A histidine sat on one strand of our binding site, in unusually acidic company, with glutamates on the strands nearby. It belonged to our target, a bacterial VOC domain-containing protein, and the binder was a nanobody. Every structure and binding outcome here came from computation, with nothing measured.

The target sequence was: MIKGIGHIALAVRDIEGVAAALCRTIGLPLPPIKTFPERRMKVALVEVGPVQLELLEDLSETGMIARHVAAHGNSIHHFCLITDAIDADLQELKQREVPLMDPVPREGLRGKRIAFISPELLKGIPIELSDP

The starting nanobody was: QVQLQESGGGLVQPGGSLRLSCTASESIDDIHTVGWYRQISGKERELVARIYRVEGSIDYSDSVKGRFTITRDNTKNTVYLQMNSLKRGDTAVYYCNALLADGDIFEFIWGQGTQVTVSS

Predicted complex (target, then binder):
């Protein structure tokens, strides 16, 4: 069962500048910016109540997030819904012929099981399902 | 960056057959999904068929089930679409598509498209 929004992922250049501007504007503490060298990624999690704004910056000029920013500018990449029953939810979505990117769960960046609904459902907007 | 090149489009009579090919510039073993979409003039691009790498399952749109078959040849980095019993309504630009994924990061790669025209 879907329990709520987990995060909204933002693909950015200049994650330090973006995080500072955002947090100053909305009056929240600046989060740490974490570097994951093995994923070639910088990540900052801005907590807004129960929802996280997940800022993502590629360390590589040619990585997937860098290419997204080159094509679209700083922008929303996807949003995530938390579910307490990801296997059952995917089975129901398959049975209803909902387009899926992931017919079975896989490991996400934070070690949780995830699956994407195809962006064709919302005509270009990807939806992530995630374990709590 | 993976690049996709389609071939095999053309003009065919109703009831005829065509085989589309899509060759990837890099190994398709690591690609999350590969498939075919089409854009009928005046309509949005729609799924035709898709193969998932992990489980090997295949999705077909209802409009092509029983008539079209998707296959892959990993040794040639090629995905095929066999189109049988073609109808005038199958006239479209057909696009090869690949999904690259790493964790919750993903990217869609599109080919240039190949025209299929079903006309008598």
């Amino acid at each position: 069962m879907i329990k709520g929004i987990g995060h909204i992922a933002l693909a950015v250049r200049d994650i330090e500048g973006v995080a500072a501007a955002l947090c100053r504007t909305i009056g929240l503490p600046l989060p740490p910016i974490k570097t994951f060298p093995e994923r070639r990624m910088k990540v900052a999690l801005v907590e807004v109540g129960p929802v996280q704004l997940e800022l993502l910056e590629d360390l590589s000029e040619t990585g997937m997030i860098a290419r997204h920013v080159a094509a679209h500018g700083n922008s929303i990449h996807h949003f995530c819904l938390i579910t307490d029953a990801i296997d059952a939810d995917l089975q129901e979505l398959k049975q209803r012929e909902v387009p899926l990117m992931d017919p079975v769960p896989r490991e996400g960046l934070r070690g949780k099981r995830i699956a994407f609904i195809s962006p064709e459902l919302l005509k270009g907007i990807p939806i992530e399902l995630s374990d709590p | 960056q993976v690049q996709l090149q389609e071939s095999g489009g053309g003009l065919v009579q109703p009831g005829g057959s065509l085989r589309l090919s899509c060759t990837a510039s890099e190994s398709i073993d690591d690609i999350h999904t590969v498939g075919w979409y089409r854009q009928i003039s005046g309509k949005e691009r729609e799924l035709v068929a898709r193969i998932y790498r992990v489980e090997g399952s295949i999705d077909y749109s209802d409009s092509v089930k029983g008539r079209f078959t998707i296959t892959r040849d990993n040794t040639k980095n090629t995905v095929y679409l066999q189109m049988n019993s073609l109808k005038r309504g199958d006239t479209a630009v057909y696009y090869c598509n690949a999904l690259l994924a790493d964790g919750d990061i993903f990217e869609f790669i599109w080919g240039q498209g190949t025209q299929v025209t079903v006309s008598s």

Numbering ran sequentially along each chain, without an antibody scheme. Most of the contact came from the nanobody's CDR3 loop, and each design was built on the current lead, initially this starting sequence.

We began in CDR3 with A101W, whose predicted affinity sank far below the lead's. The alanine had only grazed target M64 and R106, and with tryptophan no reliable pose emerged. Sparse contact apparently did not mean room for a large ring.

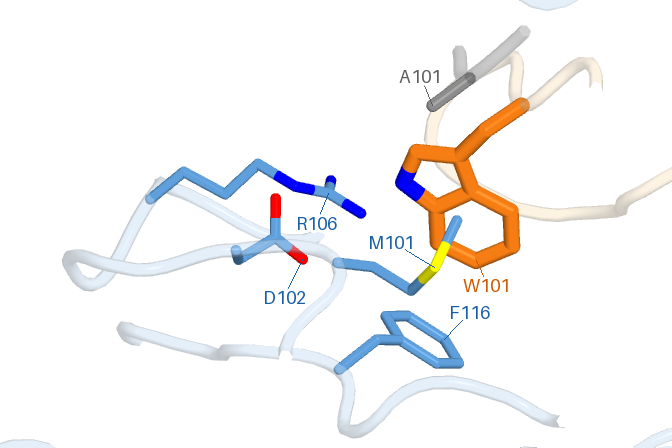
Binder swap A101W near target M101, D102, R106 and F116, with the old side chain gray, the new one orange and target residues blue. Only one of the repeated predictions is pictured each time, with dashes for its possible hydrogen bonds; the text follows the consensus of the predictions, so the two can differ.

Next came I105F with F106D, both in CDR3, and predicted binding deteriorated sharply. The isoleucine had rested against target M64, I65 and L109, and the phenylalanine against H77, M101, F116 and P126. The pair gave no dependable pose. Putting a charge on that largely greasy surface was a plausible cost, but neither swap was tested alone.

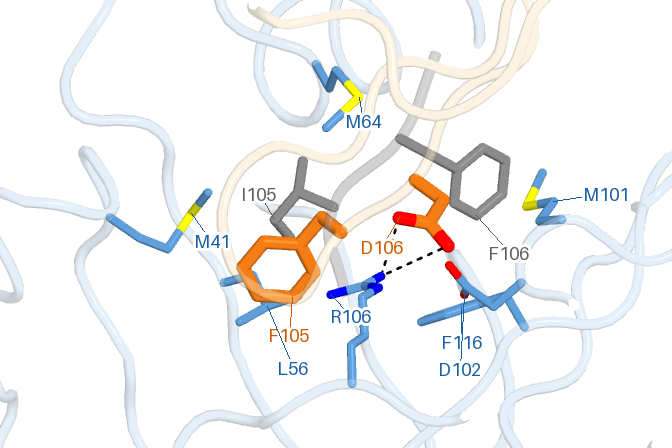
Binder swaps I105F and F106D near target M41, L56, M64, M101 and F116.

With G103D, the nanobody was expected to bind less strongly. This CDR3 glycine had made a backbone hydrogen bond to target R106. Aspartate kept it, packed against R39, G108 and L109, and formed a salt bridge with R39. Those contacts did not explain the decline, though a further acid between binder D102 and D104 may have crowded the charges.

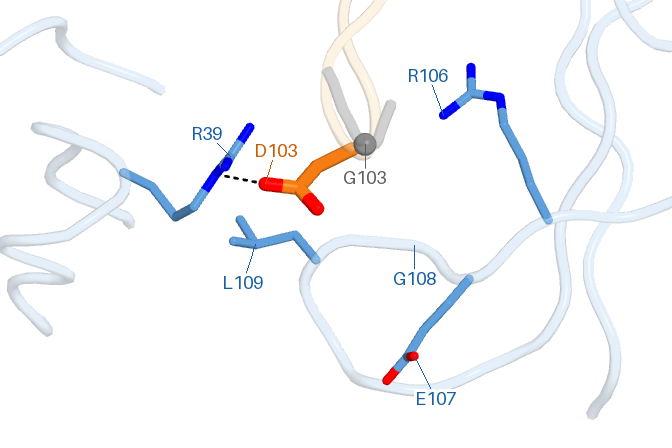
Binder swap G103D near target R39, R106, G108 and L109.

Next door, the D102A variant's computed affinity also fell below the lead's. Alanine gave up the salt bridge to target R39 and merely brushed M64 and R106. Binder D104 gained a bridge to target R110, but that apparently could not compensate.

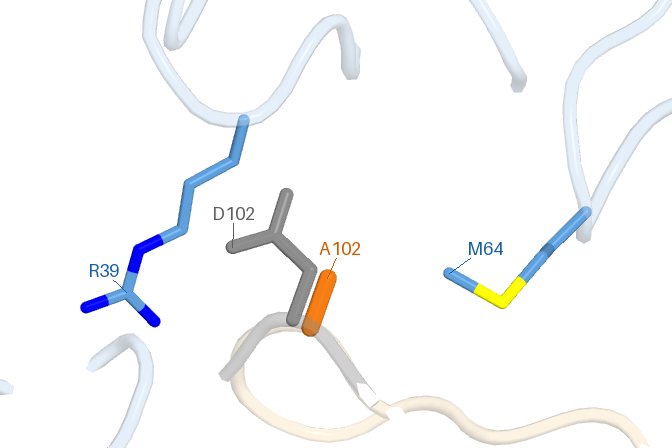
Binder swap D102A beside target R39 and M64.

For G103A, predicted binding improved. Alanine preserved the backbone bond to target R106 and added packing against R39 and L109. Elsewhere, binder I105 reached target H77, while framework E44 lost its bridge to target K123. A methyl group seemed to supply contact without aspartate's extra charge, and this design became the current lead.

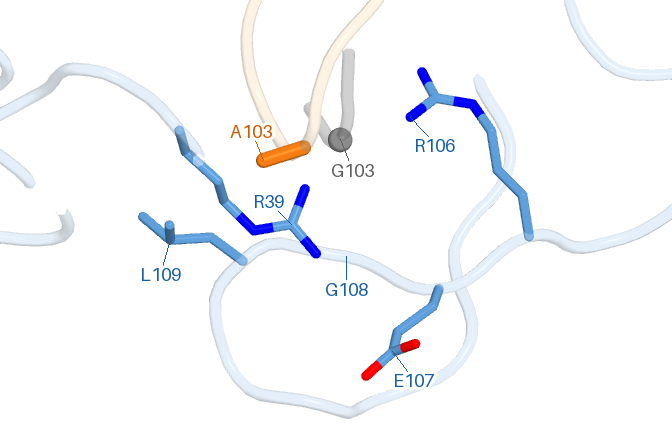
Binder swap G103A near target R39, R106, G108 and L109.

Given L100V, again in CDR3, the binder was predicted to hold less strongly. Leucine had barely reached target M64 and R67, whereas valine packed against M64, so the contacts offered no explanation. We kept leucine.

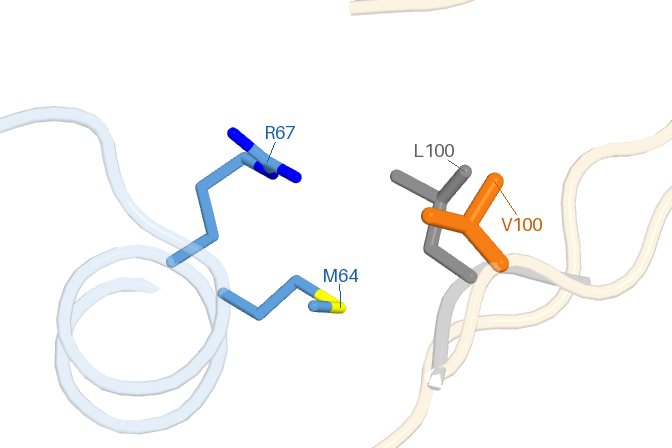
Binder swap L100V beside target M64 and R67.

The D104Q variant's modelled affinity dropped far below the lead's. This CDR3 aspartate had hydrogen-bonded to target H7, our opening histidine, and to the backbone of L109, while its own backbone bonded to H78. It also lay close to the like charges of target E54 and E128. Removing its charge might have looked helpful, yet glutamine yielded no trustworthy pose, suggesting that the carboxylate mattered.

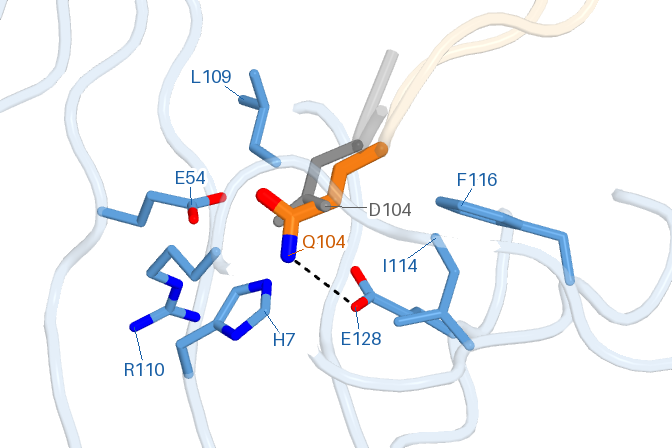
Binder swap D104Q near target H7, E54, L109 and E128.

For E107W, further along CDR3, computed binding deteriorated badly. The glutamate had packed against target M64 and R67 and formed a salt bridge with that arginine. Tryptophan left no convincing pose, perhaps because it both removed the charge pairing and added bulk against a helix.

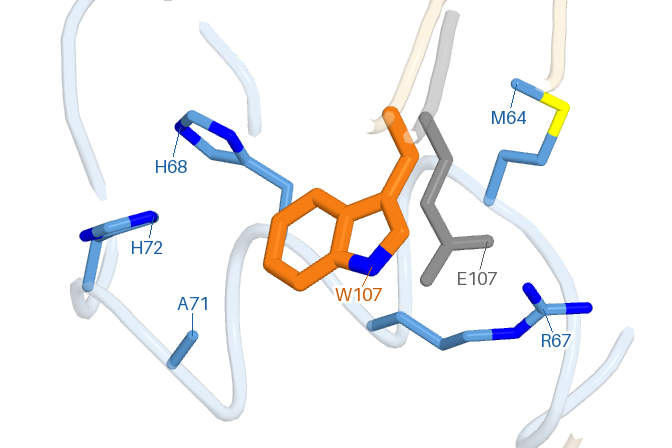
Binder swap E107W near target M64, R67 and H68.

With F108Y in CDR3, the nanobody was expected to bind about as strongly as before. Either ring lay against target P119, and the hydroxyl seemed to add nothing. The lead kept phenylalanine.

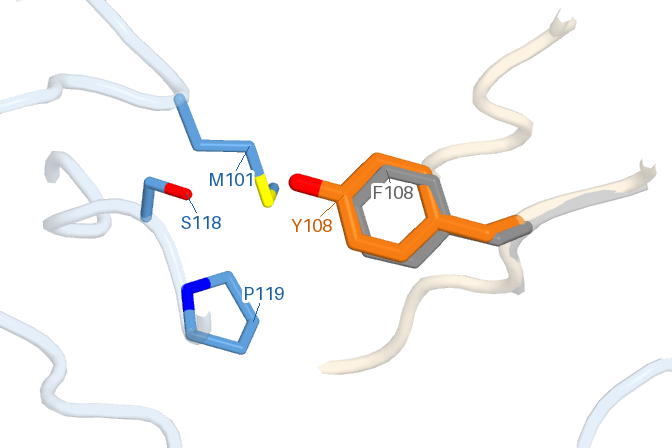
Binder swap F108Y near target M101, S118 and P119.

The D104Y variant's predicted affinity fell far below the lead's. In place of aspartate's hydrogen bonds around target H7, we had no reliable pose at all. Like glutamine, tyrosine could form hydrogen bonds but lacked the negative charge, and its bulk may have added trouble.

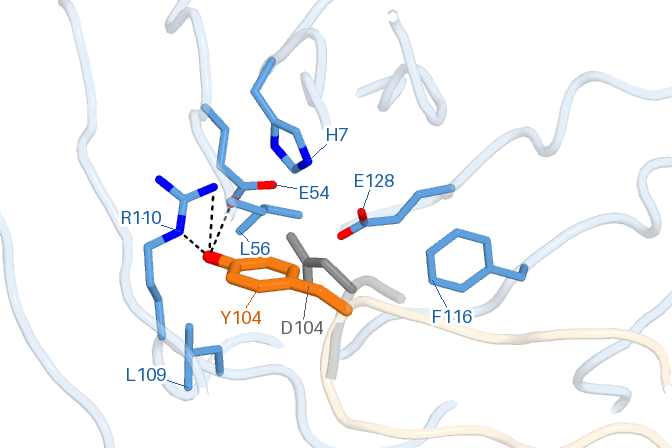
Binder swap D104Y near target H7, E54, F116 and E128.

For S57I in CDR2, together with D104E, modelled binding improved. Serine had hardly touched target P103, and isoleucine packed against it. Glutamate kept the bond to target H7, remained near E54 and E128, and packed against H78, L109, F116 and E128, though aspartate's backbone-mediated bonds disappeared. Binder R50 gained a hydrogen bond to the backbone of target L100, and binder I105 reached L56, while binder H32 lost its bond to the target M101 backbone. Closer packing with the charge retained may have helped, but we could not divide the credit. Both swaps entered the current lead.

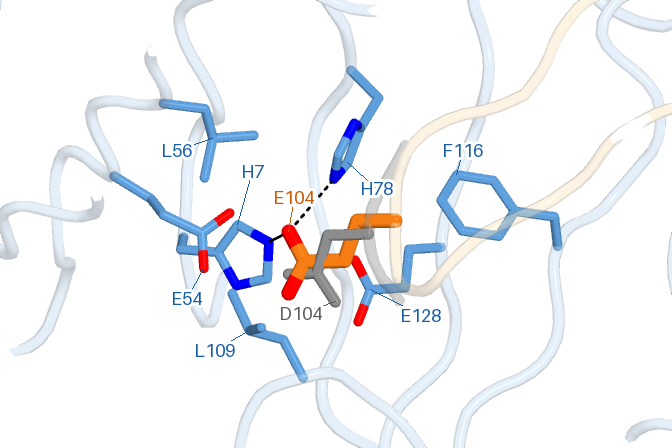
Binder swap D104E near target H7, E54, H78, L109, F116 and E128.

With Y52L, in CDR2, the nanobody was predicted to bind more strongly still. Tyrosine had packed against target P103 and hydrogen-bonded to the backbone of L100. Leucine retained only the packing, and binder I57 lost its hold on P103. The contacts therefore did not account for the gain, but this became the current lead.

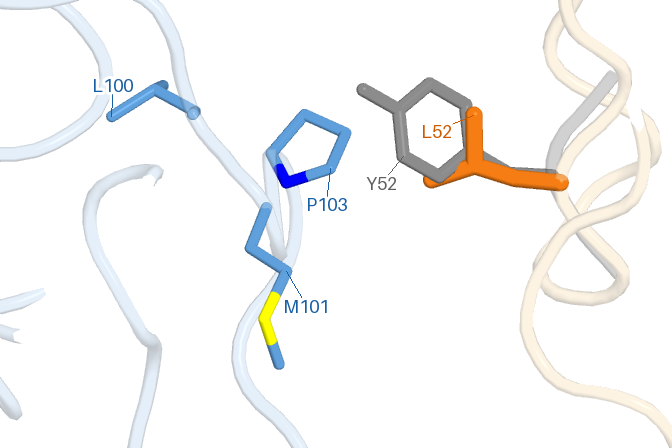
Binder swap Y52L near target L100, M101 and P103.

The E104H variant's computed affinity sank far below that lead's. Glutamate had packed against target L109 and E128. Histidine packed against E54 and L109 instead, and binder I105 lost touch with L56. Relieving the apparent repulsion had again brought no benefit.

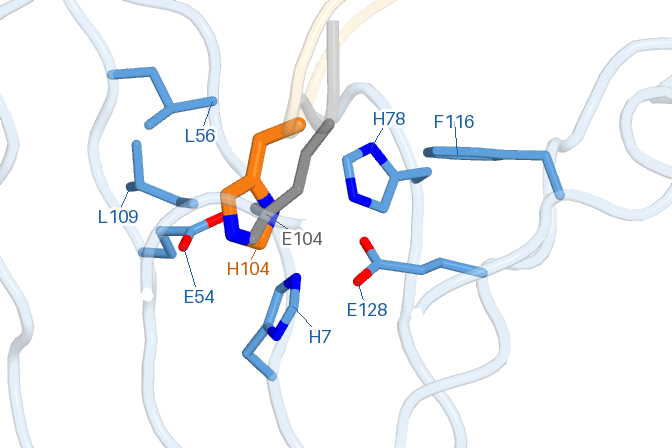
Binder swap E104H near target H7, E54, L56, L109 and E128.

For E104I with F108H, predicted binding deteriorated steeply. Glutamate had lain against target L109 and E128, and phenylalanine against P119, but their replacements produced no credible pose. Losing the acid fitted the earlier pattern, although the more polar ring could also have contributed.

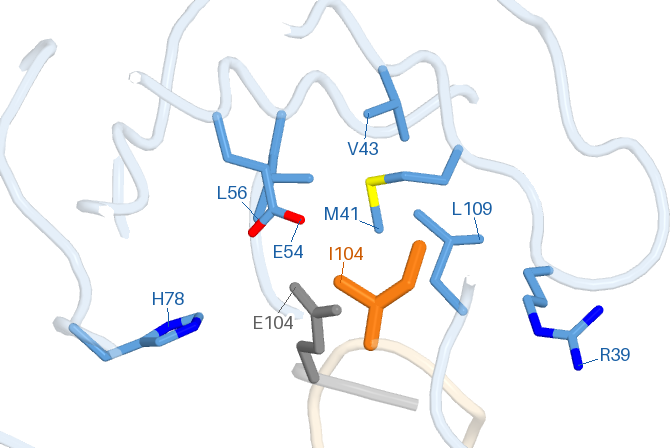
Binder swap E104I near target M41, V43, E54, L56 and L109.

With E104M and I105M, the binder was expected to hold far less strongly. M104 left target E128 and packed against M41, V43, E54, L56 and L109. M105 kept isoleucine's contacts with L56, I65 and H77 but lost M64. Binder D102 lost its bridge to R39 and took over A103's backbone bond to R106. The loop had apparently shifted, and broader greasy contact did not make up for the changes, though neither swap could be blamed alone.

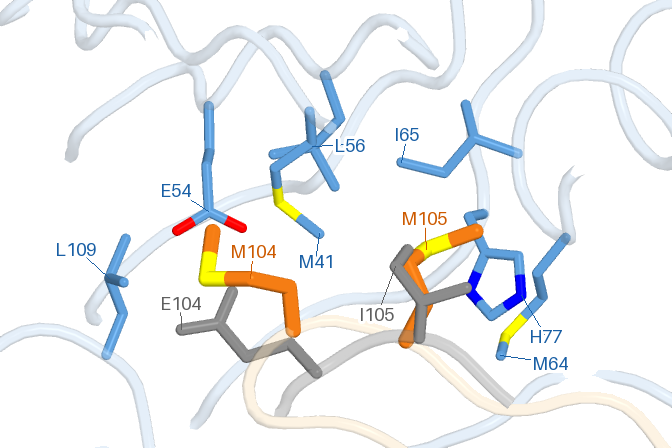
Binder swaps E104M and I105M near target M41, E54, L56, M64, I65 and H77.

The best design overall thus carried Y52L, S57I, G103A and D104E, and its predicted binding was far better than the starting nanobody's, with a confidently modelled interface.

Its sequence was: QVQLQESGGGLVQPGGSLRLSCTASESIDDIHTVGWYRQISGKERELVARILRVEGIIDYSDSVKGRFTITRDNTKNTVYLQMNSLKRGDTAVYYCNALLADAEIFEFIWGQGTQVTVSS

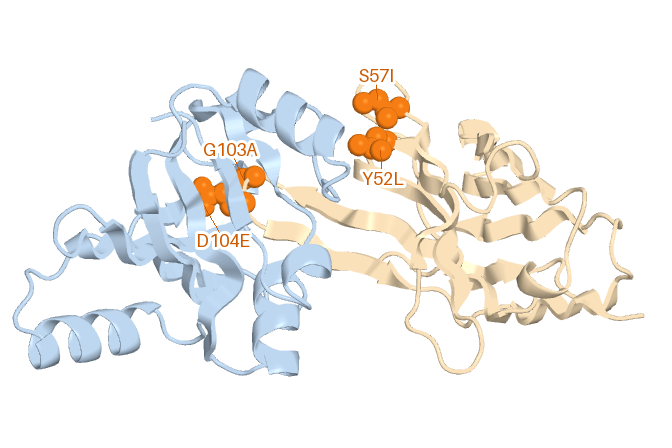
The final complex, with the target pale blue, the binder pale orange and the side chains changed from the start as orange spheres.

So what did this target want? The predictions favored an acid at binder position 104, despite target E54 and E128 nearby, with glutamate in the best design. Every design lacking that acid fared far worse. They also favored acids at binder 102 and 107, facing target R39 and R67, and a small, neutral alanine at 103.

Hydrophobic side chains carried much of the rest. Binder I105 met target L56, M64, I65 and H77, and binder F106 met H77, M101, F116, P119 and P126, although neither was varied alone. Phenylalanine or tyrosine served at binder 108 against target P119, and leucine was favored at binder 52 against target P103. The predictions argued against tryptophan at binder 101 or 107, valine at 100, an extra acid at 103, and trading away the charge at 104 merely because its neighbors looked repulsive.